The difficulty at this site is a greasy helical groove with charged edges. The target is the Nesprin-1 spectrin repeats region domain-containing protein from Rotaria magnacalcarata, and spectrin repeats are typically bundles of three helices. A binder lying along such helices needs side chains that fill the gaps between the target's leucines, valines and aromatic rings. It also has to live beside the lysines and arginines around them.

Target sequence: MEILNKKQGNLAQTEQLFQEYKRKIHDEKIIATIEGLLPELTRKAQNYGQLRKKDDQTSKGFNAYCECVRKTLKSAALDLKTKEHMLQETLDNWKVYLSSYDQLERWLNEGDQVLQRSSQEKLVSSNGFILNAVLSLK

The binder is a 73-residue, three-helix minibinder.

Starting binder sequence: SEKELRKELKKILYKIRGIVKKMIKMGSDSPEIINLKRRIDEILAELAAADGDDDEELEKKEEKEIDEVFDFN

Predicted structure:
């Protein structure tokens, strides 16, 4: 019972870490895309704003909107870079912990096969697959 | 031409809106990010009104390109 409960608890932690890793990858893509788009926004907003100079008040209001978009997006990208760094540190710490746990899990799986000859094989297989996927990610 | 410059600006803004939608969907939905989406929608509406055109195909194209960046296999 305690061995099974321990494996089930570690599966939930491993699934949470996998979701956090997927979030890290998603955030990296957001950051990279934002950094590629910001120069284009600046250039295209300047080009359009120069064409609109004859309508002074409308041009200034539009340029202010585009500048607000640019500043907010740049700030959001910097916040995501900070979160990515913190998340990477968390994942690196968990890689070390799970490597030690993988050694213990092999011992538990060998004992589990000796002690139980039925019903639990399916869950152990699925848990091992998820754990190995997390440990193989960098 | 003025219309061409508006089209180029709309292209980049639809892509940026796509990124902001992805951030909101994943829980990066601070008041600042939600307000950013609103401001982008306002700019796009102003540009569309100046053209008198329907942006539906341009919007779909640019958002599809952003969605493809986030395609997990």

On the target, Leu37, Leu41, Phe62, Val69 and Leu73 supply much of the greasy surface, Tyr48 and Tyr65 add aromatic rings, and Lys44 and Arg52 bring positive charge. The binder's helices 1 and 2 cover most of this, and helix 3 reaches the target's Lys29.

Both the structures and the binding outcomes here are computed, not measured in a lab. Each substitution is made on the working design, meaning the best one so far.

## Step 1: Asn35→Asp

Asn35→Asp on helix 2 is predicted to be harmless, leaving binding about level, and the working design stays as it is. Neither the old asparagine nor the new aspartate has a lasting contact with the target. The added negative charge probably sits too far away to matter much.

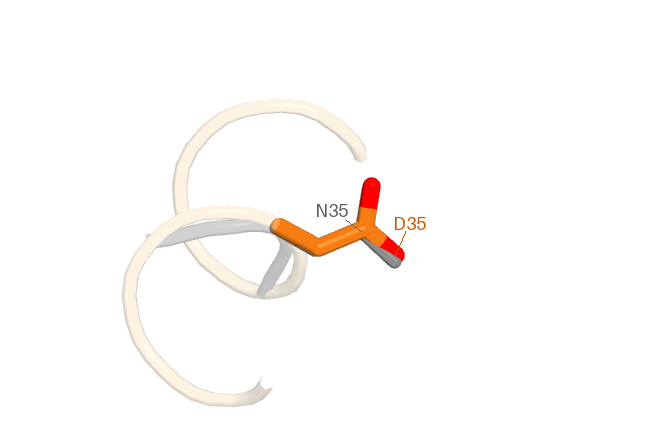
Close-up of Asn35→Asp, with the old side chain gray, the new one orange and target residues in blue wherever they appear, though none is close enough to be drawn here. The close-ups each come from a single predicted structure, whose polar contacts are dashed; only those that persist from model to model count as bonds in the text.

## Step 2: Ile12→Val

With Ile12→Val on helix 1, computed binding goes up, and valine joins the working design. Isoleucine touches the target's Leu37, Glu40, Leu41 and Lys44; valine keeps all but Leu37. The likely reason is size: a slightly smaller greasy side chain may fit this spot more comfortably. The binder's Glu2 also loses its salt bridge with the target's Arg52, so the gain comes despite fewer listed contacts.

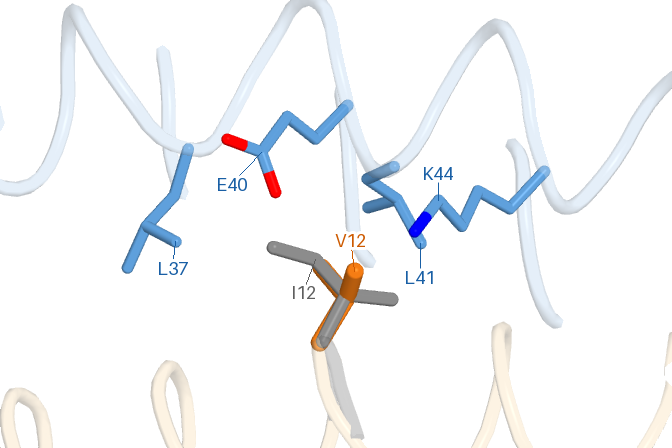
Close-up of Ile12→Val, with the target's Leu37, Glu40, Leu41 and Lys44.

## Step 3: Leu9→Val

Leu9→Val leaves predicted affinity roughly unchanged, and Leu9 stays. On helix 1, leucine reaches the target's Lys44, Ala45, Tyr48 and Phe62, whereas valine holds only Lys44 and Phe62. Both side chains are greasy, which may be enough to keep the balance here even with the shorter reach.

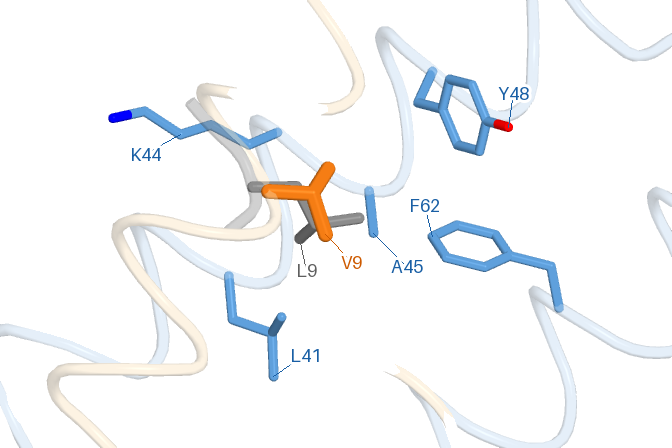
Close-up of Leu9→Val, with the target's Leu41, Lys44, Ala45, Tyr48 and Phe62.

## Step 4: Val69→Ala

Val69→Ala on helix 3 ranks level with the working design, which is kept. The binder's residue 69 meets the target's Lys29 through a backbone hydrogen bond, and that bond is present with either residue. Since the side chain is not what makes it, trimming valine to alanine plausibly costs little.

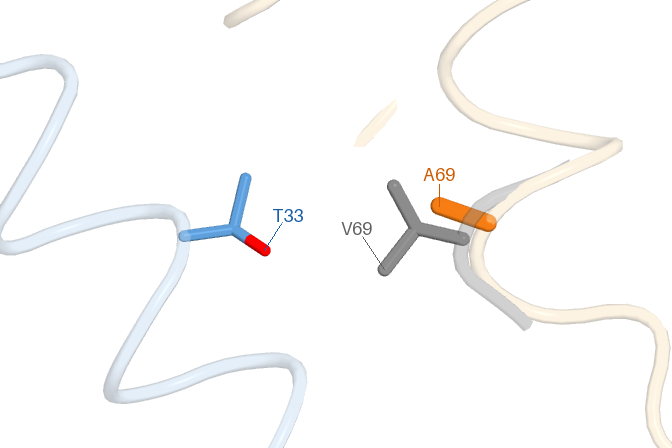
Close-up of Val69→Ala on the binder, with the target's Thr33.

## Step 5: Ile43→Tyr

Ile43→Tyr is predicted to impair binding severely, so isoleucine remains. On helix 2, Ile43 sits against the target's Phe62, Tyr65 and Cys66. Tyrosine still meets the two aromatic residues but loses Cys66, while the binder's Met23 and Met26 shift to different neighbors and Arg39 lets go of the target's Cys68. Tyrosine's bulk probably disturbs a close fit.

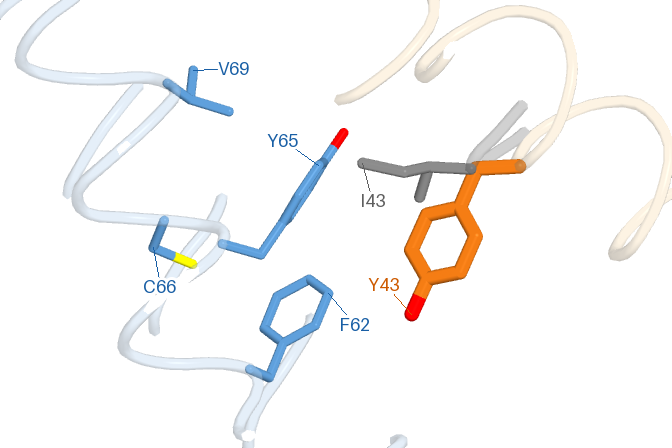
Close-up of Ile43→Tyr, with the target's Phe62, Tyr65, Cys66 and Val69.

## Step 6: Arg6→Tyr

Arg6→Tyr makes predicted affinity fall sharply, and the working design keeps its arginine. Arg6, on helix 1, lies against the target's Tyr48. With tyrosine there, the model cannot place the binder reliably, so there are no new contacts to read. One possible factor is the loss of a positive charge that can sit favorably beside an aromatic ring.

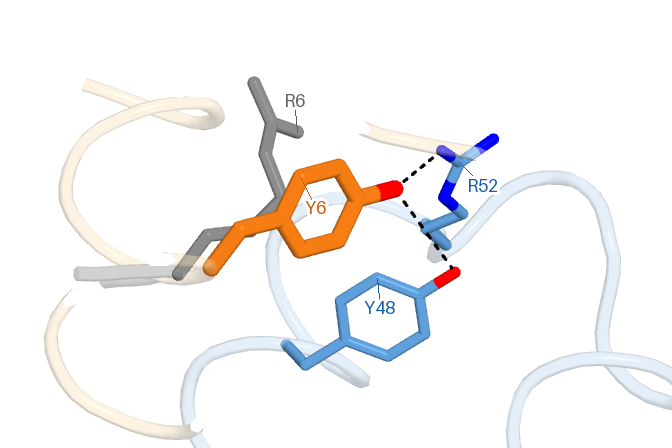
Close-up of Arg6→Tyr, with the target's Tyr48 and Arg52.

## Step 7: Ile19→Gln

Ile19→Gln is predicted to impair binding, and isoleucine is retained. Both side chains touch the target's Thr33 and Ile34 from helix 1, and glutamine adds Ile30. Glu2 even regains its salt bridge with the target's Arg52. Against that, helix 3 loses its contacts with the target's Lys29. A polar side chain against greasy neighbors is a plausible cost.

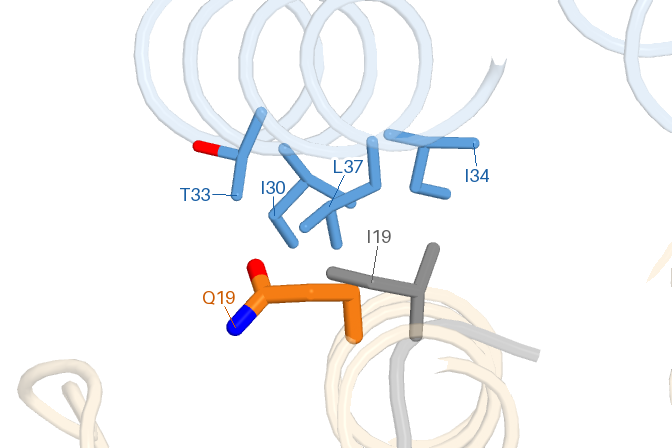
Close-up of Ile19→Gln, with the target's Ile30, Thr33, Ile34 and Leu37.

## Step 8: Leu36→Phe

Leu36→Phe ranks far lower, so leucine stays. Leu36 on helix 2 nestles among the target's Val69, Thr72 and Leu73. The phenylalanine version gives no trustworthy placement, which leaves its contacts unknown. Phenylalanine is just as greasy but larger, so a shortage of room is the likeliest explanation.

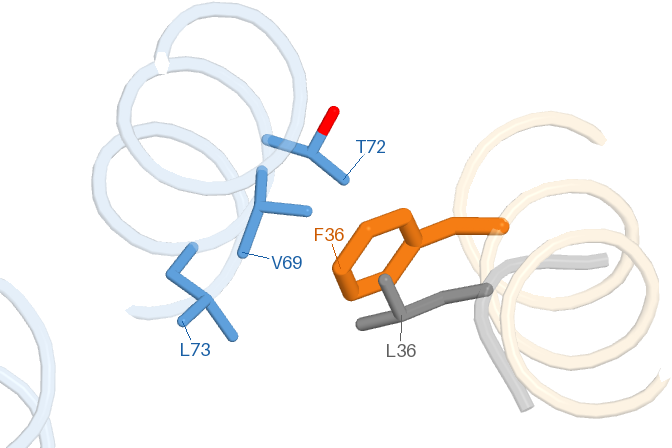
Close-up of Leu36→Phe, with the target's Val69, Thr72 and Leu73.

## Step 9: Arg6→Val

Arg6→Val is predicted to be very harmful, and Arg6 is kept. Valine still touches the target's Tyr48, so that contact alone is not what counts. Nearby, the binder's Leu5 loses Tyr48 and Leu9 loses Ala45. As with tyrosine at this position, the missing positive charge may be part of the problem.

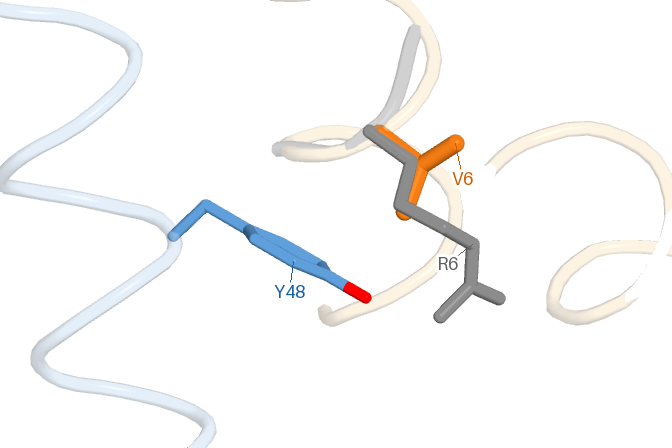
Close-up of Arg6→Val, with the target's Tyr48.

## Step 10: Val12→Lys

Val12→Lys sends computed binding down steeply, and the valine gained earlier stays. Val12 lies against the target's Glu40, Leu41 and Lys44. Lysine leaves the model without a dependable pose. Although Glu40 could welcome a positive charge, Lys44 would repel one, and burying a charge beside Leu41 is probably costly.

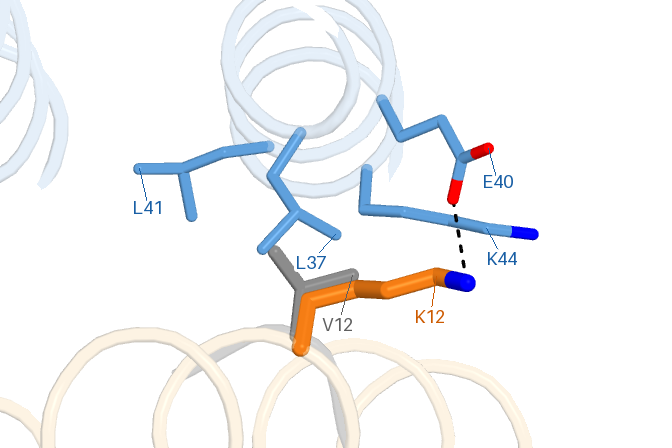
Close-up of Val12→Lys, with the target's Leu37, Glu40, Leu41 and Lys44.

## Step 11: Arg6→Lys

Arg6→Lys is predicted to be harmless, with binding about even, and the working design does not change. Lysine keeps the contact with the target's Tyr48, although Ile43 elsewhere loses Cys66. Unlike tyrosine and valine, lysine preserves the positive charge, which fits the idea that charge matters here.

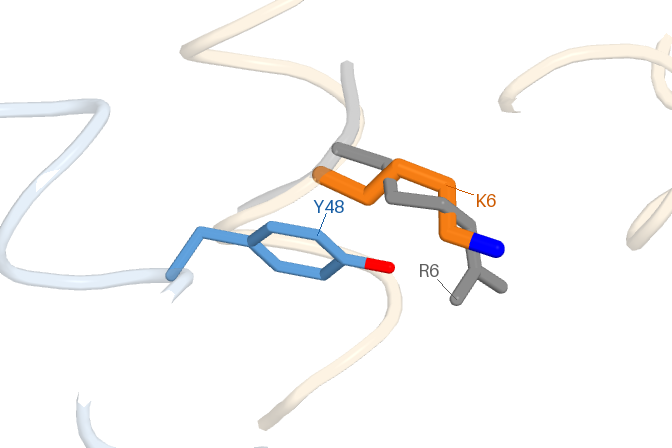
Close-up of Arg6→Lys, with the target's Tyr48.

## Step 12: Glu2→Trp

Glu2→Trp ranks lower, so glutamate remains. At the start of helix 1, Glu2 touches the target's Leu51 and sits near Asp55, a like charge. Tryptophan gathers more contacts, with Tyr48, Leu51 and Arg52, yet the prediction worsens. The contacts don't explain this; giving up a negative charge near Arg52 may contribute.

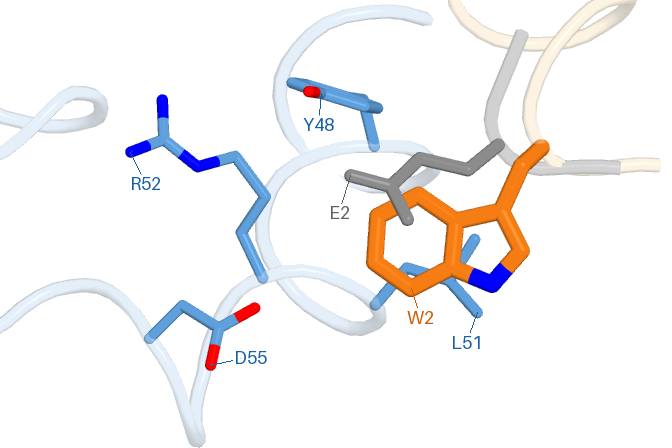
Close-up of Glu2→Trp, with the target's Tyr48, Leu51, Arg52 and Asp55.

## Step 13: Leu47→Gly

Leu47→Gly is predicted to weaken binding greatly, and leucine is kept. On helix 2, Leu47 reaches the target's Tyr48 and Phe62. Glycine has no side chain to do so and makes no lasting contact, while Ile43 also loses Cys66. The simplest inference is that removing this greasy side chain leaves a hole.

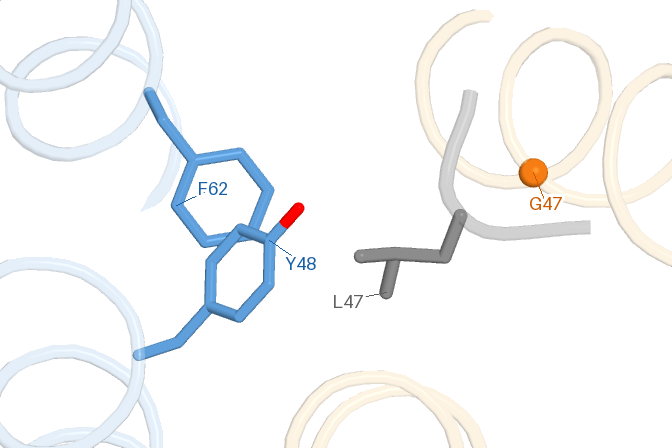
Close-up of Leu47→Gly, with the target's Tyr48 and Phe62.

## Step 14: Ile16→Trp

Ile16→Trp causes a large drop in predicted affinity, and the working design keeps isoleucine. Ile16 sits in the middle of helix 1, against the target's Leu37, Leu41 and Leu73. With tryptophan, no reliable arrangement emerges. The much larger side chain is probably too big for this leucine-lined spot.

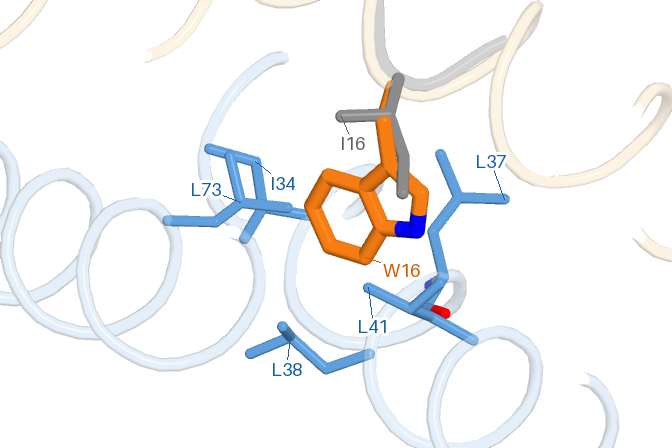
Close-up of Ile16→Trp, the variant laid onto the earlier design's pose, with the target's Ile34, Leu37, Leu38, Leu41 and Leu73.

## Step 15: Glu42→Gly

Glu42→Gly brings no real change in computed binding, and Glu42 stays. On helix 2, glutamate makes only marginal contact with the target's Tyr65, and glycine makes none that lasts. With so little contact to lose, a neutral result is unsurprising.

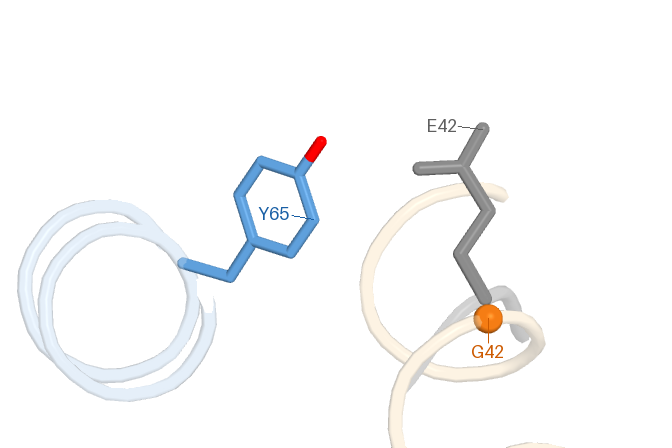
Close-up of Glu42→Gly, with the target's Tyr65.

## Step 16: Arg39→Trp

Arg39→Trp is predicted to improve binding, and tryptophan enters the working design. Arg39 on helix 2 touches the target's Cys68; tryptophan keeps that contact and adds Tyr65. A broad aromatic surface probably suits this spot better than a charged chain. The binder's Leu13 loses Leu41, evidently a tolerable price.

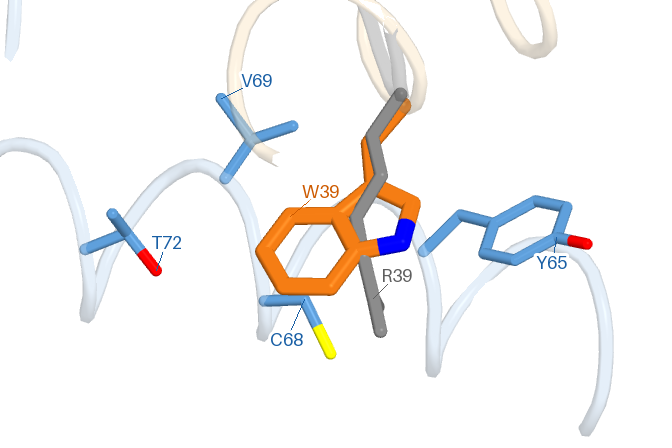
Close-up of Arg39→Trp, with the target's Tyr65, Cys68, Val69 and Thr72.

## Step 17: Ile40→Tyr, Glu42→Asp and Val69→Leu

Ile40→Tyr, Glu42→Asp and Val69→Leu together rank far lower, so none is carried forward. Before the change, Ile40 touches the target's Val69, Glu42 hydrogen-bonds to Tyr65, and the binder's own Val69 holds Lys29 through its backbone. All three positions lose their lasting contacts. Poorer fit is a reasonable inference, but the trio cannot show which substitution does the damage.

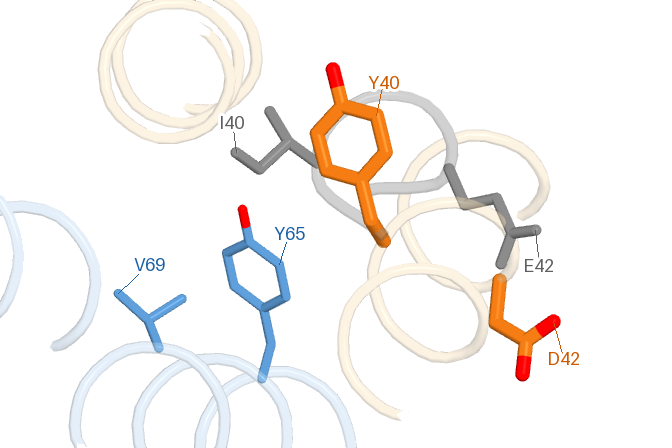
Close-up of Ile40→Tyr and Glu42→Asp, with the target's Tyr65 and Val69.

## Step 18: Ser30→Thr

Ser30→Thr is predicted to be neutral, and serine stays. This residue lies in the loop between helices 1 and 2, and neither version has a lasting contact with the target. A small polar residue replaces another, away from the interface, so little should change.

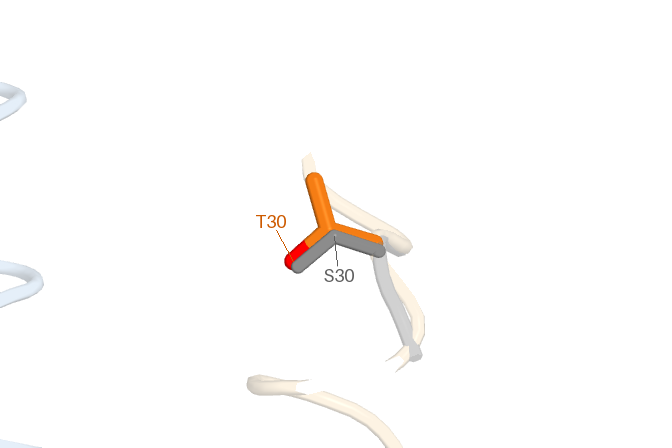
Close-up of Ser30→Thr, with no target residue close enough to be drawn.

## Step 19: Met26→Ala, Glu42→Leu and Ile43→Leu

Met26→Ala, Glu42→Leu and Ile43→Leu together are predicted to improve binding, and all three join the working design. Ala26 keeps only a trace of methionine's contact with the target's His26. Leu42 gives up glutamate's hydrogen bond to Tyr65 for a glancing touch. Leu43 retains Phe62, Tyr65 and Cys66. These contacts don't account for the gain, and the credit cannot be divided.

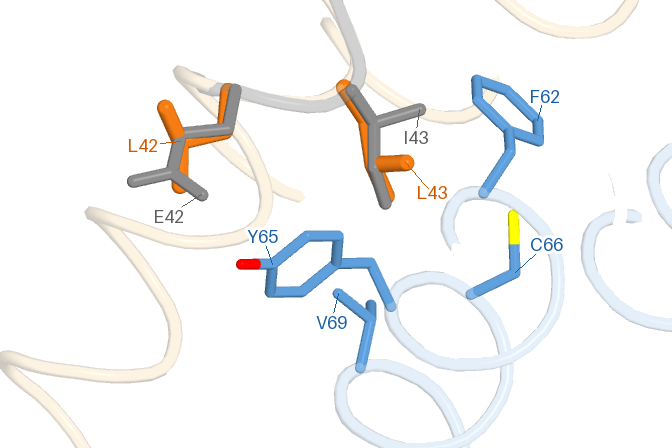
Close-up of Ile43→Leu and Glu42→Leu, with the target's Phe62, Tyr65, Cys66 and Val69.

## The final design

The design from step 19 is the overall best, and its predicted binding is far better than the start's. It carries Ile12→Val, Met26→Ala, Arg39→Trp, Glu42→Leu and Ile43→Leu.

Final binder sequence: SEKELRKELKKVLYKIRGIVKKMIKAGSDSPEIINLKRWIDLLLAELAAADGDDDEELEKKEEKEIDEVFDFN

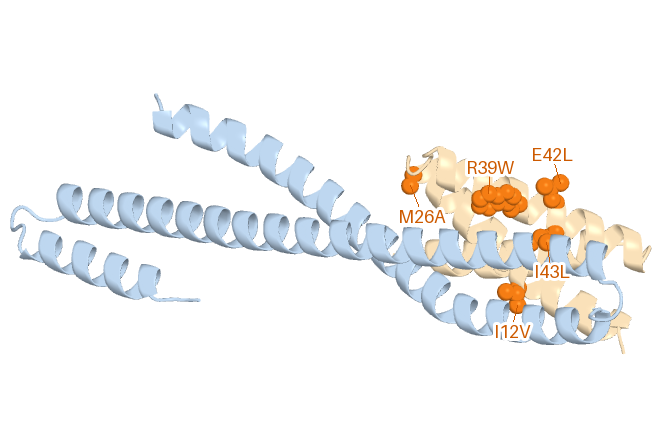
The whole final complex, with the target pale blue, the binder pale orange, and the side chains that differ from the start shown as orange spheres.

## What this target wants from a binder

The predictions favor a greasy core of modest, well-fitted side chains. On helix 1, that means valine at 12, where isoleucine ranks lower and lysine much lower, and isoleucine at 16 and 19, where tryptophan and glutamine respectively do worse. Position 9 accepts leucine or valine. On helix 2, leucine is favored at 36 over phenylalanine and at 47 over glycine.

Aromatic bulk depends on place. Tryptophan helps at 39, near the target's Tyr65 and Cys68, but hurts at 2 and 16, and tyrosine hurts at 43. Leucine at 43 appears only in a helpful trio, so its own share is unknown.

At position 6, beside the target's Tyr48, the predictions favor a long, positively charged side chain: arginine and lysine are about equal, while tyrosine and valine are much worse. At position 2, glutamate is favored over tryptophan.

Some positions are forgiving. Asn35 and Ser30 tolerate close relatives, and position 69 accepts alanine, with its backbone still bonded to the target's Lys29. Position 42 tolerates glycine; its leucine and aspartate were tested only in combinations, so their separate effects remain open, as do those of alanine at 26, tyrosine at 40 and leucine at 69.

Above all, the predictions advise against oversized side chains in the leucine-lined groove, polar or charged ones against its greasy surface, and empty space where leucine 47 belongs. More contacts do not guarantee a better result: tryptophan at 2 gains them and ranks lower, while valine at 12 loses some and ranks higher.